Antibody Fv variants against a DUF1292 domain-containing protein

The target is a DUF1292 domain-containing protein from Bacillales: MTSYSREDLSWTSDLKEAFDGDVELQDEQGHAIRMELEAEFKVGEQRYAVLRRPGAAAGEHELYHVSSSTDGEISITTIEDDDEWEDISELYDECTLPEEL

The starting Fv, numbered sequentially along its heavy (H:) and light (L:) chains: VH: EVQLQESGPSLVKPSQTLSLTCSVTGDSVTSHVRSWIRKFPGNKLEYMGYIYSSNILYYHPSLKSRISITRDTSKNQYYLQLNSVTTEDTATYYCARHPLDYWGQGTSVTVSS VL: DIVLTQSPATLSVTPGDSVSLSCRASQSVNNFLHWYQQKSHESPRLLIKYANQLQSGIPSRFSGSGSGTDFTLSINSVETEDFGMYFCQQSKSVTHTFGGGTKLEIK

Predicted complex (target, then binder):
């Protein structure tokens, strides 16, 4: 298990500038899913996007890889490695945890 | 200098397919969300859809059954295909990039028998 | 769909007047509201992005304000080159929409 600290996460804005609010993703079957872009960041060289379904409760989000092809195309894909997903999700939650009420 | 230019037919018959090309110079077609917008007679603007990447694209629900937006990165172009056109598709068609800061000059398309 | 209602439909003014154009959204679009000018036989030109950010190359007599559902485009001291159509547009929803426009014409 890889250990991360808050210093490992850097906020990015490439997708926010590209889409503004909602985005529509195509799944592998071609079905469209509307998602809100909540955040984007990088850890090392890997970029991530945090998306949220319409009407989801606070903290109900989905974490994705953001990648570039050799042609410069940007894509958003599922994270296949469950350990990576868990570790990065915990890091993101730690960096965005609100102060106690 | 970023420039976008539409090209394609000015007259299309009902039930045919409308095909338009947007040629992009001054930046890469992959650098921005690439949109198609049309203006109907009477100054009503409609956002038809966009392409950003292979799995990030959007079509207006009223057009979804008959619209396709694609791109060719090697030619730095993107395309609109609208199937089964009717006279209601008569409009000026624009290509543009997000945040709609650059638009093509527009191409007038008439759908008529 | 998020409906954008622009008012007035037509605004007749004399050069030198200051004017305000309204755009009202049917639900919140946060600050994802943009303003365009379209003159006869031209493509739309972006004036204001994200409610209040002046686009590069646009004269400072143009300004935007508002957030959520109520937005205003202001033109301080209208010049003869400013006459034409003005549209608002929202990008909050994936289904981007435009307002019906306001025609600014000489009195």
């Amino acid at each position: 298990m890889t250990s991360y600290s808050r210093e490992d996460l850097s906020w990015t804005s490439d997708l926010k500038e590209a889409f503004d609010g909602d985005v529509e993703l195509q799944d592998e079957q071609g079905h469209a899913i509307r998602m809100e872009l909540e955040a984007e960041f990088k850890v090392g060289e890997q970029r991530y996007a945090v998306l949220r379904r319409p009407g989801a409760a606070a903290g109900e989000h989905e974490l994705y890889h953001v990648s570039s092809s050799t042609d410069g195309e940007i894509s958003i894909t599922t994270i296949e490695d469950d350990d990576e997903w868990e570790d990065i999700s915990e890091l993101y939650d730690e960096c965005t945890l609100p102060e106690e009420l | 200098e970023v420039q976008l230019q539409e090209s394609g037919p000015s007259l299309v018959k009902p039930s045919q397919t409308l095909s338009l090309t947007c040629s992009v110079t001054g930046d890469s077609v992959t650098s921005h969300v690439r949109s198609w917008i049309r203006k109907f007679p009477g100054n009503k603007l409609e956002y038809m859809g966009y392409i950003y990447s292979s799995n990030i694209l959007y079509y207006h629900p009223s057009l979804k059954s008959r619209i396709s937006i694609t791109r060719d990165t090697s030619k730095n172009q993107y395309y609109l295909q609208l199937n089964s056109v009717t006279t209601e598709d008569t409009a000026t068609y624009y290509c543009a990039r997000h945040p709609l800061d650059y638009w093509g000059q527009g191409t007038s398309v008439t759908v008529s028998s | 769909d998020i409906v954008l209602t622009q008012s007035p439909a037509t605004l007749s003014v004399t050069p030198g007047d200051s004017v305000s154009l309204s755009c009202r959204a049917s639900q919140s679009v946060n600050n994802f509201l943009h303003w365009y000018q379209q003159k006869s036989h031209e493509s739309p030109r972006l004036l204001i992005k994200y409610a209040n950010q002046l686009q590069s190359g646009i004269p400072s007599r143009f300004s935007g304000s508002g957030s959520g559902t109520d937005f205003t485009l202001s033109i301080n001291s209208v010049e003869t080159e400013d006459f034409g159509m003005y549209f608002c547009q929202q990008s909050k929803s994936v289904t981007h929409t435009f307002g019906g426009g306001t025609k600014l014409e000489i009195k």

Nothing here comes from a binding experiment; every structure and effect is a prediction.

Variant 1. Four mutations go in together: H:serine 31 to glutamine, H:valine 33 to leucine, H:arginine 34 to tryptophan and H:leucine 57 to phenylalanine. H:Val33 rests on target Phe19 and H:Leu57 on target Gln26, while the other two make no lasting contact. Relative to the starting Fv, the set is predicted to strengthen the association, and it becomes the working design. H:Gln31 reaches target Asp71 and Gly72, hydrogen bonding to the Asp71 backbone. H:Leu33 and H:Phe57 keep the old partners, and H:Trp34 stays out of contact. The added reach plausibly helps, though no mutation can be credited alone.

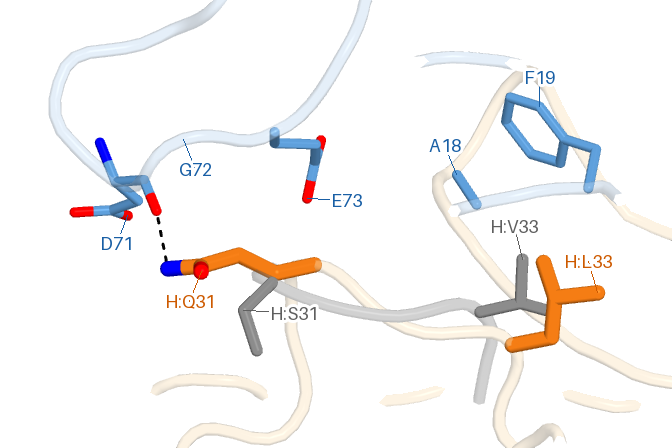
H:valine 33 to leucine and H:serine 31 to glutamine near target Phe19, Asp71 and Gly72, with old side chains gray, new ones orange and target residues blue. The close-ups each come from a single predicted structure, whose polar contacts are dashed; the description keeps to bonds found in a majority of the models.

Variant 2. In CDR-H2, H:tyrosine 52 goes to leucine and H:serine 53 to tyrosine. H:Tyr52 lies against target Phe19, Glu73 and Ile74 and hydrogen bonds to the Ile74 backbone; H:Ser53 touches Glu73. This variant may well bind far less tightly than the working design, and no reliable binding geometry emerges. Leucine offers neither ring nor hydroxyl, and the added tyrosine could crowd the target strand.

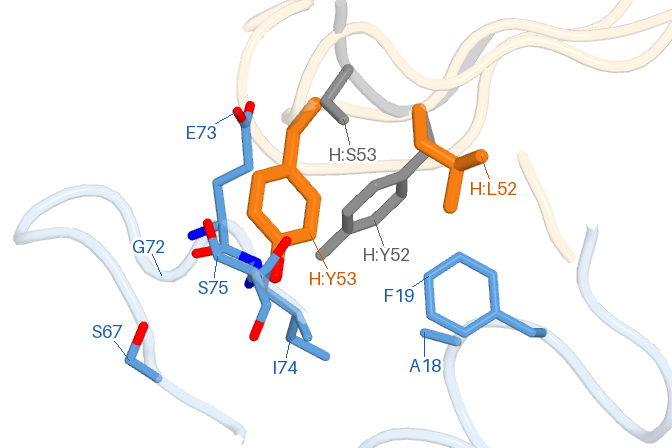
H:tyrosine 52 to leucine and H:serine 53 to tyrosine, overlaid on the earlier pose near target Phe19, Glu73 and Ile74.

Variant 3. H:serine 53 to glycine is paired with L:serine 93 to tryptophan. The first serine touches target Glu73, and the second only grazes target Asp22 and Arg34. The pair appears to leave predicted binding about the same and is not kept. Both new residues make only marginal contact, while H:Ser54 picks up hydrogen bonds to Glu73, perhaps offsetting small losses elsewhere.

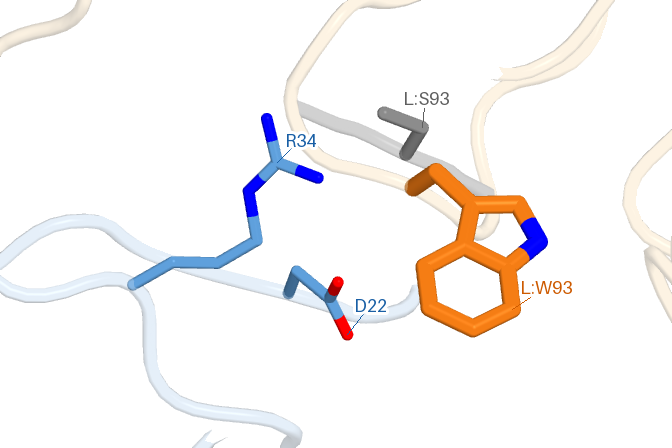
L:serine 93 to tryptophan beside target Asp22 and Arg34.

Variant 4. Here H:leucine 33 goes to glutamine and H:phenylalanine 57 to arginine, replacing the residues on target Phe19 and Gln26 respectively. Relative to the working design, this greatly weakens the predicted association. The pose shifts: H:Gln33 still meets Phe19 and hydrogen bonds to the target Ala18 backbone, but H:Arg57 hardly engages, and H:Gln31 loses its hydrogen bond. Polar side chains probably replace these hydrophobic contacts poorly.

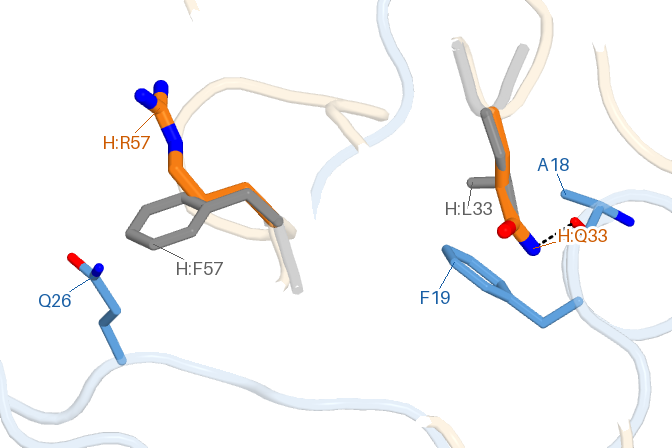
H:leucine 33 to glutamine and H:phenylalanine 57 to arginine with target Ala18, Phe19 and Gln26.

Variant 5. The mutations are H:asparagine 55 to glutamine and L:phenylalanine 32 to histidine. H:Asn55 skims target Glu24 and Gln26, while L:Phe32 covers target Lys16, Asp20 and Gly21. The variant is expected to bind less tightly than the working design. H:Gln55 hydrogen bonds to the backbones of target Gln26 and Ile76, and L:His32 to Asp20. However, the ring's packing disappears, as does the salt bridge from L:Lys92 to target Asp22, and those losses may outweigh the new bonds.

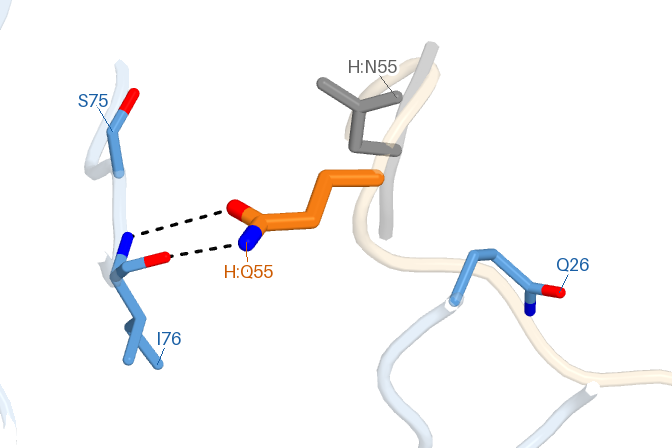
H:asparagine 55 to glutamine near target Gln26, Ser75 and Ile76.

Variant 6. L:phenylalanine 32 goes to tyrosine and L:valine 94 to histidine. The ring covers target Lys16, Asp20 and Gly21, and the valine sits on target Asp22, Val23 and Arg34. The pair appears to impair predicted binding severely. L:Tyr32 no longer meets Lys16, L:His94 loses Val23, and L:Thr95 loses a hydrogen bond to Arg34. Both replacements are larger and more polar, which may spoil a close fit.

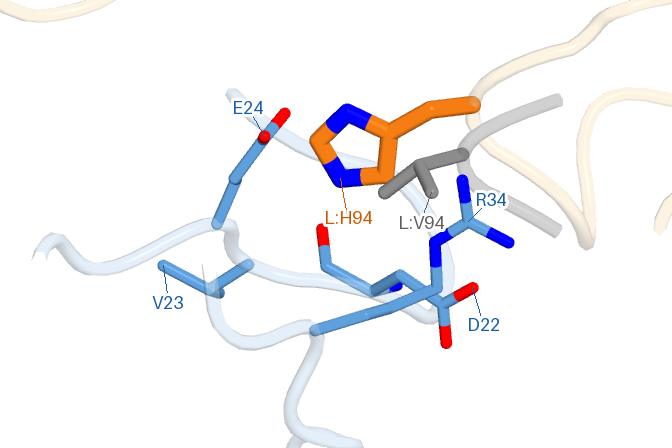
L:valine 94 to histidine among target Asp22, Val23, Glu24 and Arg34.

Variant 7. This combines H:threonine 30 to isoleucine, H:tyrosine 52 to serine, H:asparagine 55 to glycine and L:valine 94 to methionine. H:Thr30 and H:Asn55 are peripheral, whereas H:Tyr52 engages target Phe19, Glu73 and Ile74, and L:Val94 engages Asp22, Val23 and Arg34. Relative to the working design, the predicted association is much weaker. The complex cannot be placed with confidence, so blame is uncertain, but removing the large tyrosine ring is a reasonable suspect.

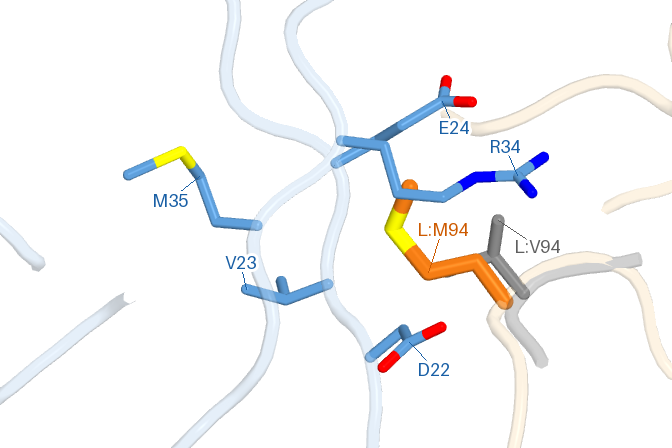
L:valine 94 to methionine, overlaid on the earlier pose near target Asp22, Val23 and Arg34.

Variant 8. H:asparagine 55 goes to serine and L:histidine 34 to glutamine. The asparagine brushes target Glu24 and Gln26, and the histidine brushes target Asp20. This variant may well bind about as tightly as the working design, which stays in place. The new residues remain just as peripheral, which probably explains why these polar swaps matter little.

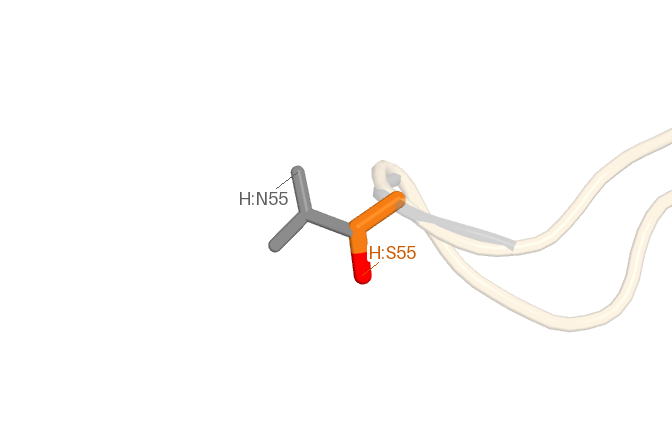
H:asparagine 55 to serine, with no target residue near enough to show.

Variant 9. H:serine 54 goes to glycine and H:tyrosine 58 to histidine. The serine has no persistent contact, and the tyrosine leans on target Glu24. The pair appears to improve predicted binding and becomes the working design. H:His58 keeps that packing and adds a hydrogen bond to Glu24, a natural partner for an imidazole. H:Gly54 makes no contact but could ease the CDR-H2 turn, so either may contribute.

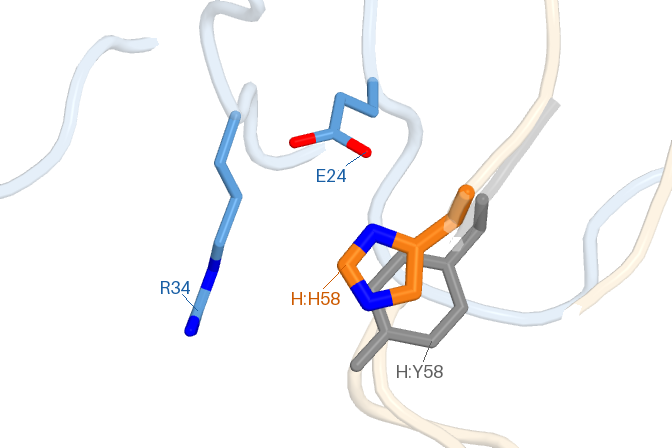
H:tyrosine 58 to histidine beside target Glu24 and Arg34.

Variant 10. The set is H:serine 28 to glutamate, L:tyrosine 50 to histidine, L:serine 93 to threonine and L:valine 94 to lysine. The serines have little or no contact, L:Tyr50 hydrogen bonds to target Asp20, and L:Val94 spans target Asp22, Val23, Glu24 and Arg34. Relative to the working design, the predicted association weakens sharply, and no dependable pose is found. Histidine may fall short of Asp20, and lysine brings positive charge close to Arg34.

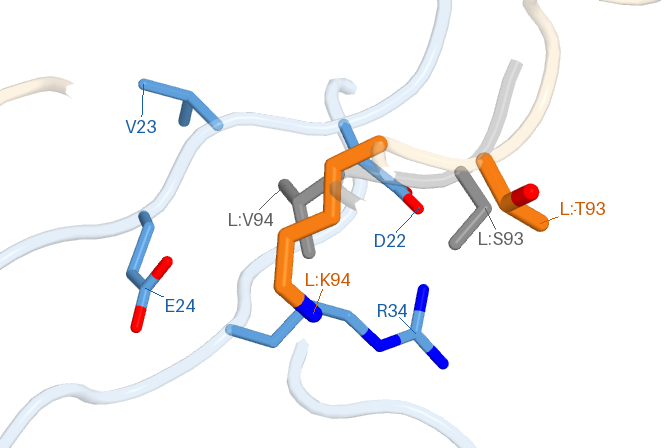
L:valine 94 to lysine and L:serine 93 to threonine near target Asp22, Val23, Glu24 and Arg34.

Variant 11. H:phenylalanine 57 goes to isoleucine and L:serine 93 to proline. The ring rests on target Gln26, while the serine makes glancing contact with target Asp22 and Arg34. The variant is expected to bind far less tightly than the working design, with no trustworthy arrangement to inspect. Proline could distort CDR-L3 between the contacting L:Lys92 and L:Val94, or branched isoleucine could fit poorly against Gln26.

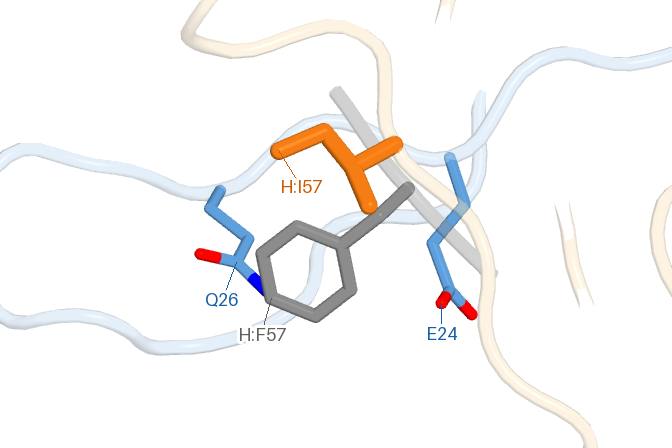
H:phenylalanine 57 to isoleucine near target Glu24 and Gln26.

Variant 12. H:glutamine 31 goes to tyrosine and H:tyrosine 52 to asparagine. The old residues hydrogen bond to the backbones of target Asp71 and Ile74 respectively, and H:Tyr52 also touches Phe19 and Glu73. The pair appears to impair predicted binding greatly. The Fv adopts a different pose, with H:Asn52 hydrogen bonding to the backbones of target Phe19 and Asp22 and H:Tyr31 merely grazing Glu73. Losing both original backbone anchors probably lets it move.

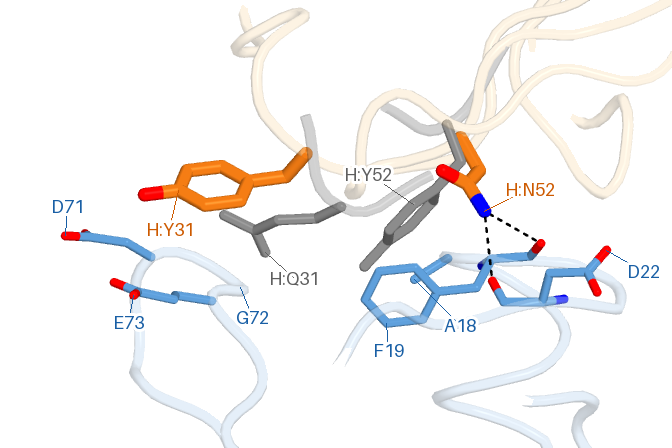
H:tyrosine 52 to asparagine and H:glutamine 31 to tyrosine near target Phe19, Asp22 and Glu73, with the old binder overlaid on the new pose.

Variant 13. The mutations are H:threonine 30 to arginine, H:glutamine 31 to lysine, H:phenylalanine 57 to tyrosine and L:serine 91 to arginine. H:Thr30 skims target Asp71 and Glu73, H:Gln31 bonds to the Asp71 backbone, H:Phe57 meets Gln26, and L:Ser91 hydrogen bonds to Asp20. Relative to the working design, the predicted association weakens. H:Arg30 forms salt bridges with Asp71 and Glu73, L:Arg91 forms one with Asp20, and H:Tyr57 gains a backbone hydrogen bond with Gln26, but H:Lys31 scarcely reaches Asp71. The contacts alone do not explain the drop; the cost of desolvating charges may contribute.

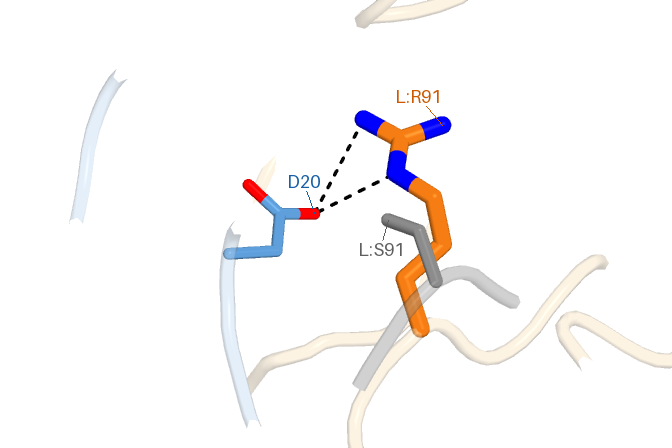
L:serine 91 to arginine beside target Asp20.

Variant 14. This takes H:tyrosine 52 to phenylalanine, H:isoleucine 56 to phenylalanine, L:lysine 92 to arginine and L:valine 94 to leucine. Both heavy-chain residues touch target Phe19, with H:Tyr52 also bonding to Ile74. L:Lys92 pairs with target Asp22, and L:Val94 spans Asp22 to Glu24 plus Arg34. The variant may well bind much less tightly than the working design. The new rings reach more hydrophobic surface, including target Leu15, L:Arg92 adds a salt bridge to target Glu36, and L:Leu94 keeps valine's partners. Yet the hydrogen bonds to the Ile74 and Asp71 backbones vanish, suggesting that extra bulk cannot replace them.

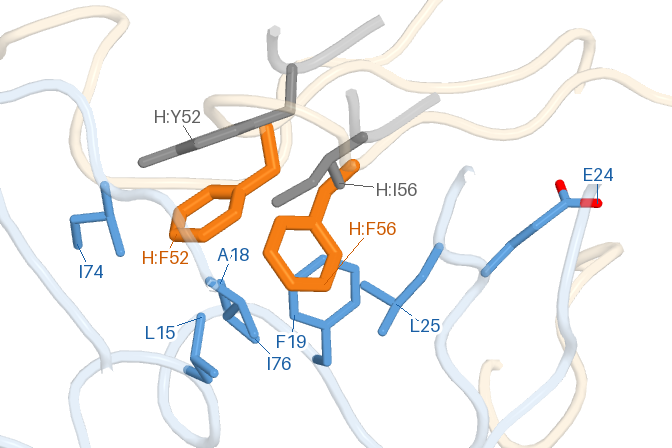
H:isoleucine 56 to phenylalanine and H:tyrosine 52 to phenylalanine among target Leu15, Phe19, Leu25, Ile74 and Ile76.

Variant 15. H:serine 28 goes to threonine, H:phenylalanine 57 to tyrosine, L:serine 91 to tyrosine and L:serine 93 to threonine. H:Phe57 rests on target Gln26 and L:Ser91 hydrogen bonds to target Asp20; the other two contribute little contact. The set appears to impair predicted binding heavily. H:Tyr57 adds a backbone hydrogen bond with Gln26, but L:Tyr91 touches Asp20 without bonding, and H:Gln31 and H:Tyr52 lose their bonds to the target backbone. The larger residue at L:91 may push the interface out of register.

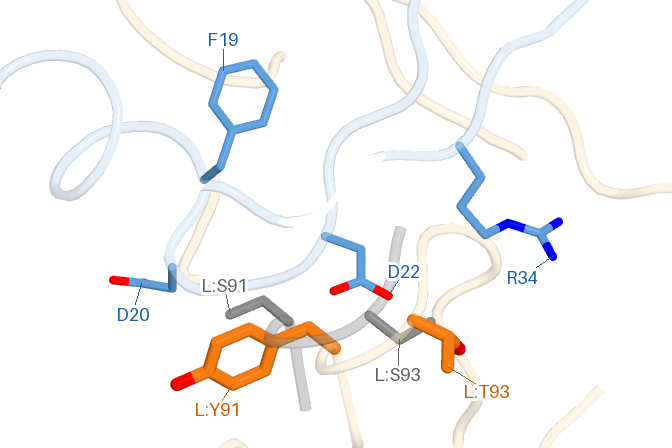
L:serine 91 to tyrosine and L:serine 93 to threonine near target Phe19, Asp20, Asp22 and Arg34.

The best design overall is variant 9, which also carries the mutations of variant 1. It is predicted to bind far better than the starting Fv, with moderate confidence in the modelled interface: VH: EVQLQESGPSLVKPSQTLSLTCSVTGDSVTQHLWSWIRKFPGNKLEYMGYIYSGNIFHYHPSLKSRISITRDTSKNQYYLQLNSVTTEDTATYYCARHPLDYWGQGTSVTVSS VL: DIVLTQSPATLSVTPGDSVSLSCRASQSVNNFLHWYQQKSHESPRLLIKYANQLQSGIPSRFSGSGSGTDFTLSINSVETEDFGMYFCQQSKSVTHTFGGGTKLEIK

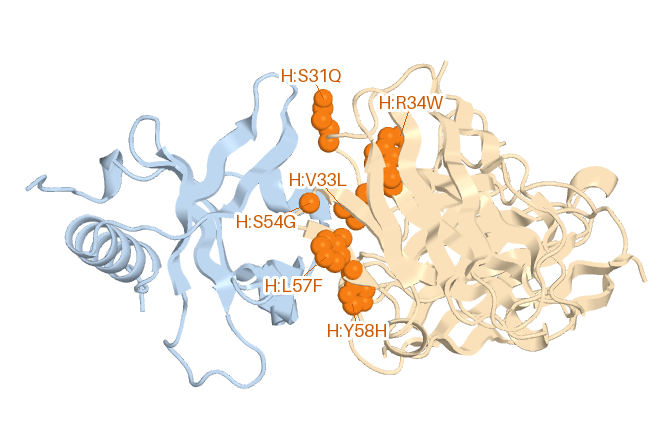
The final complex, with the target pale blue, the binder pale orange and side chains that differ from the start as orange spheres.

So what does this target want? The predictions favor hydrophobic cover for target Phe19 from H:Leu33, H:Ile56 and H:Tyr52, with that tyrosine and H:Gln31 hydrogen bonding to the target backbone at Ile74 and Asp71. Along the neighboring target strand, they favor H:Phe57 on Gln26 and a hydrogen-bonding H:His58 at Glu24. Target Asp20 suits polar partners, namely H:His98, L:Tyr50 and a small L:Ser91, with the nonpolar ring of L:Phe32 alongside. L:Lys92 and H:Arg71 supply positive charges for target Asp22 and Glu73, and compact L:Val94 fits by Val23 and Arg34.

The predictions argue against replacing H:Tyr52 or L:Val94, enlarging L:Ser91, making L:Phe32 more polar, or adding charge and bulk at the expense of the backbone hydrogen bonds. Every variant changes several residues, so these preferences are inferences about combinations rather than verdicts on single mutations.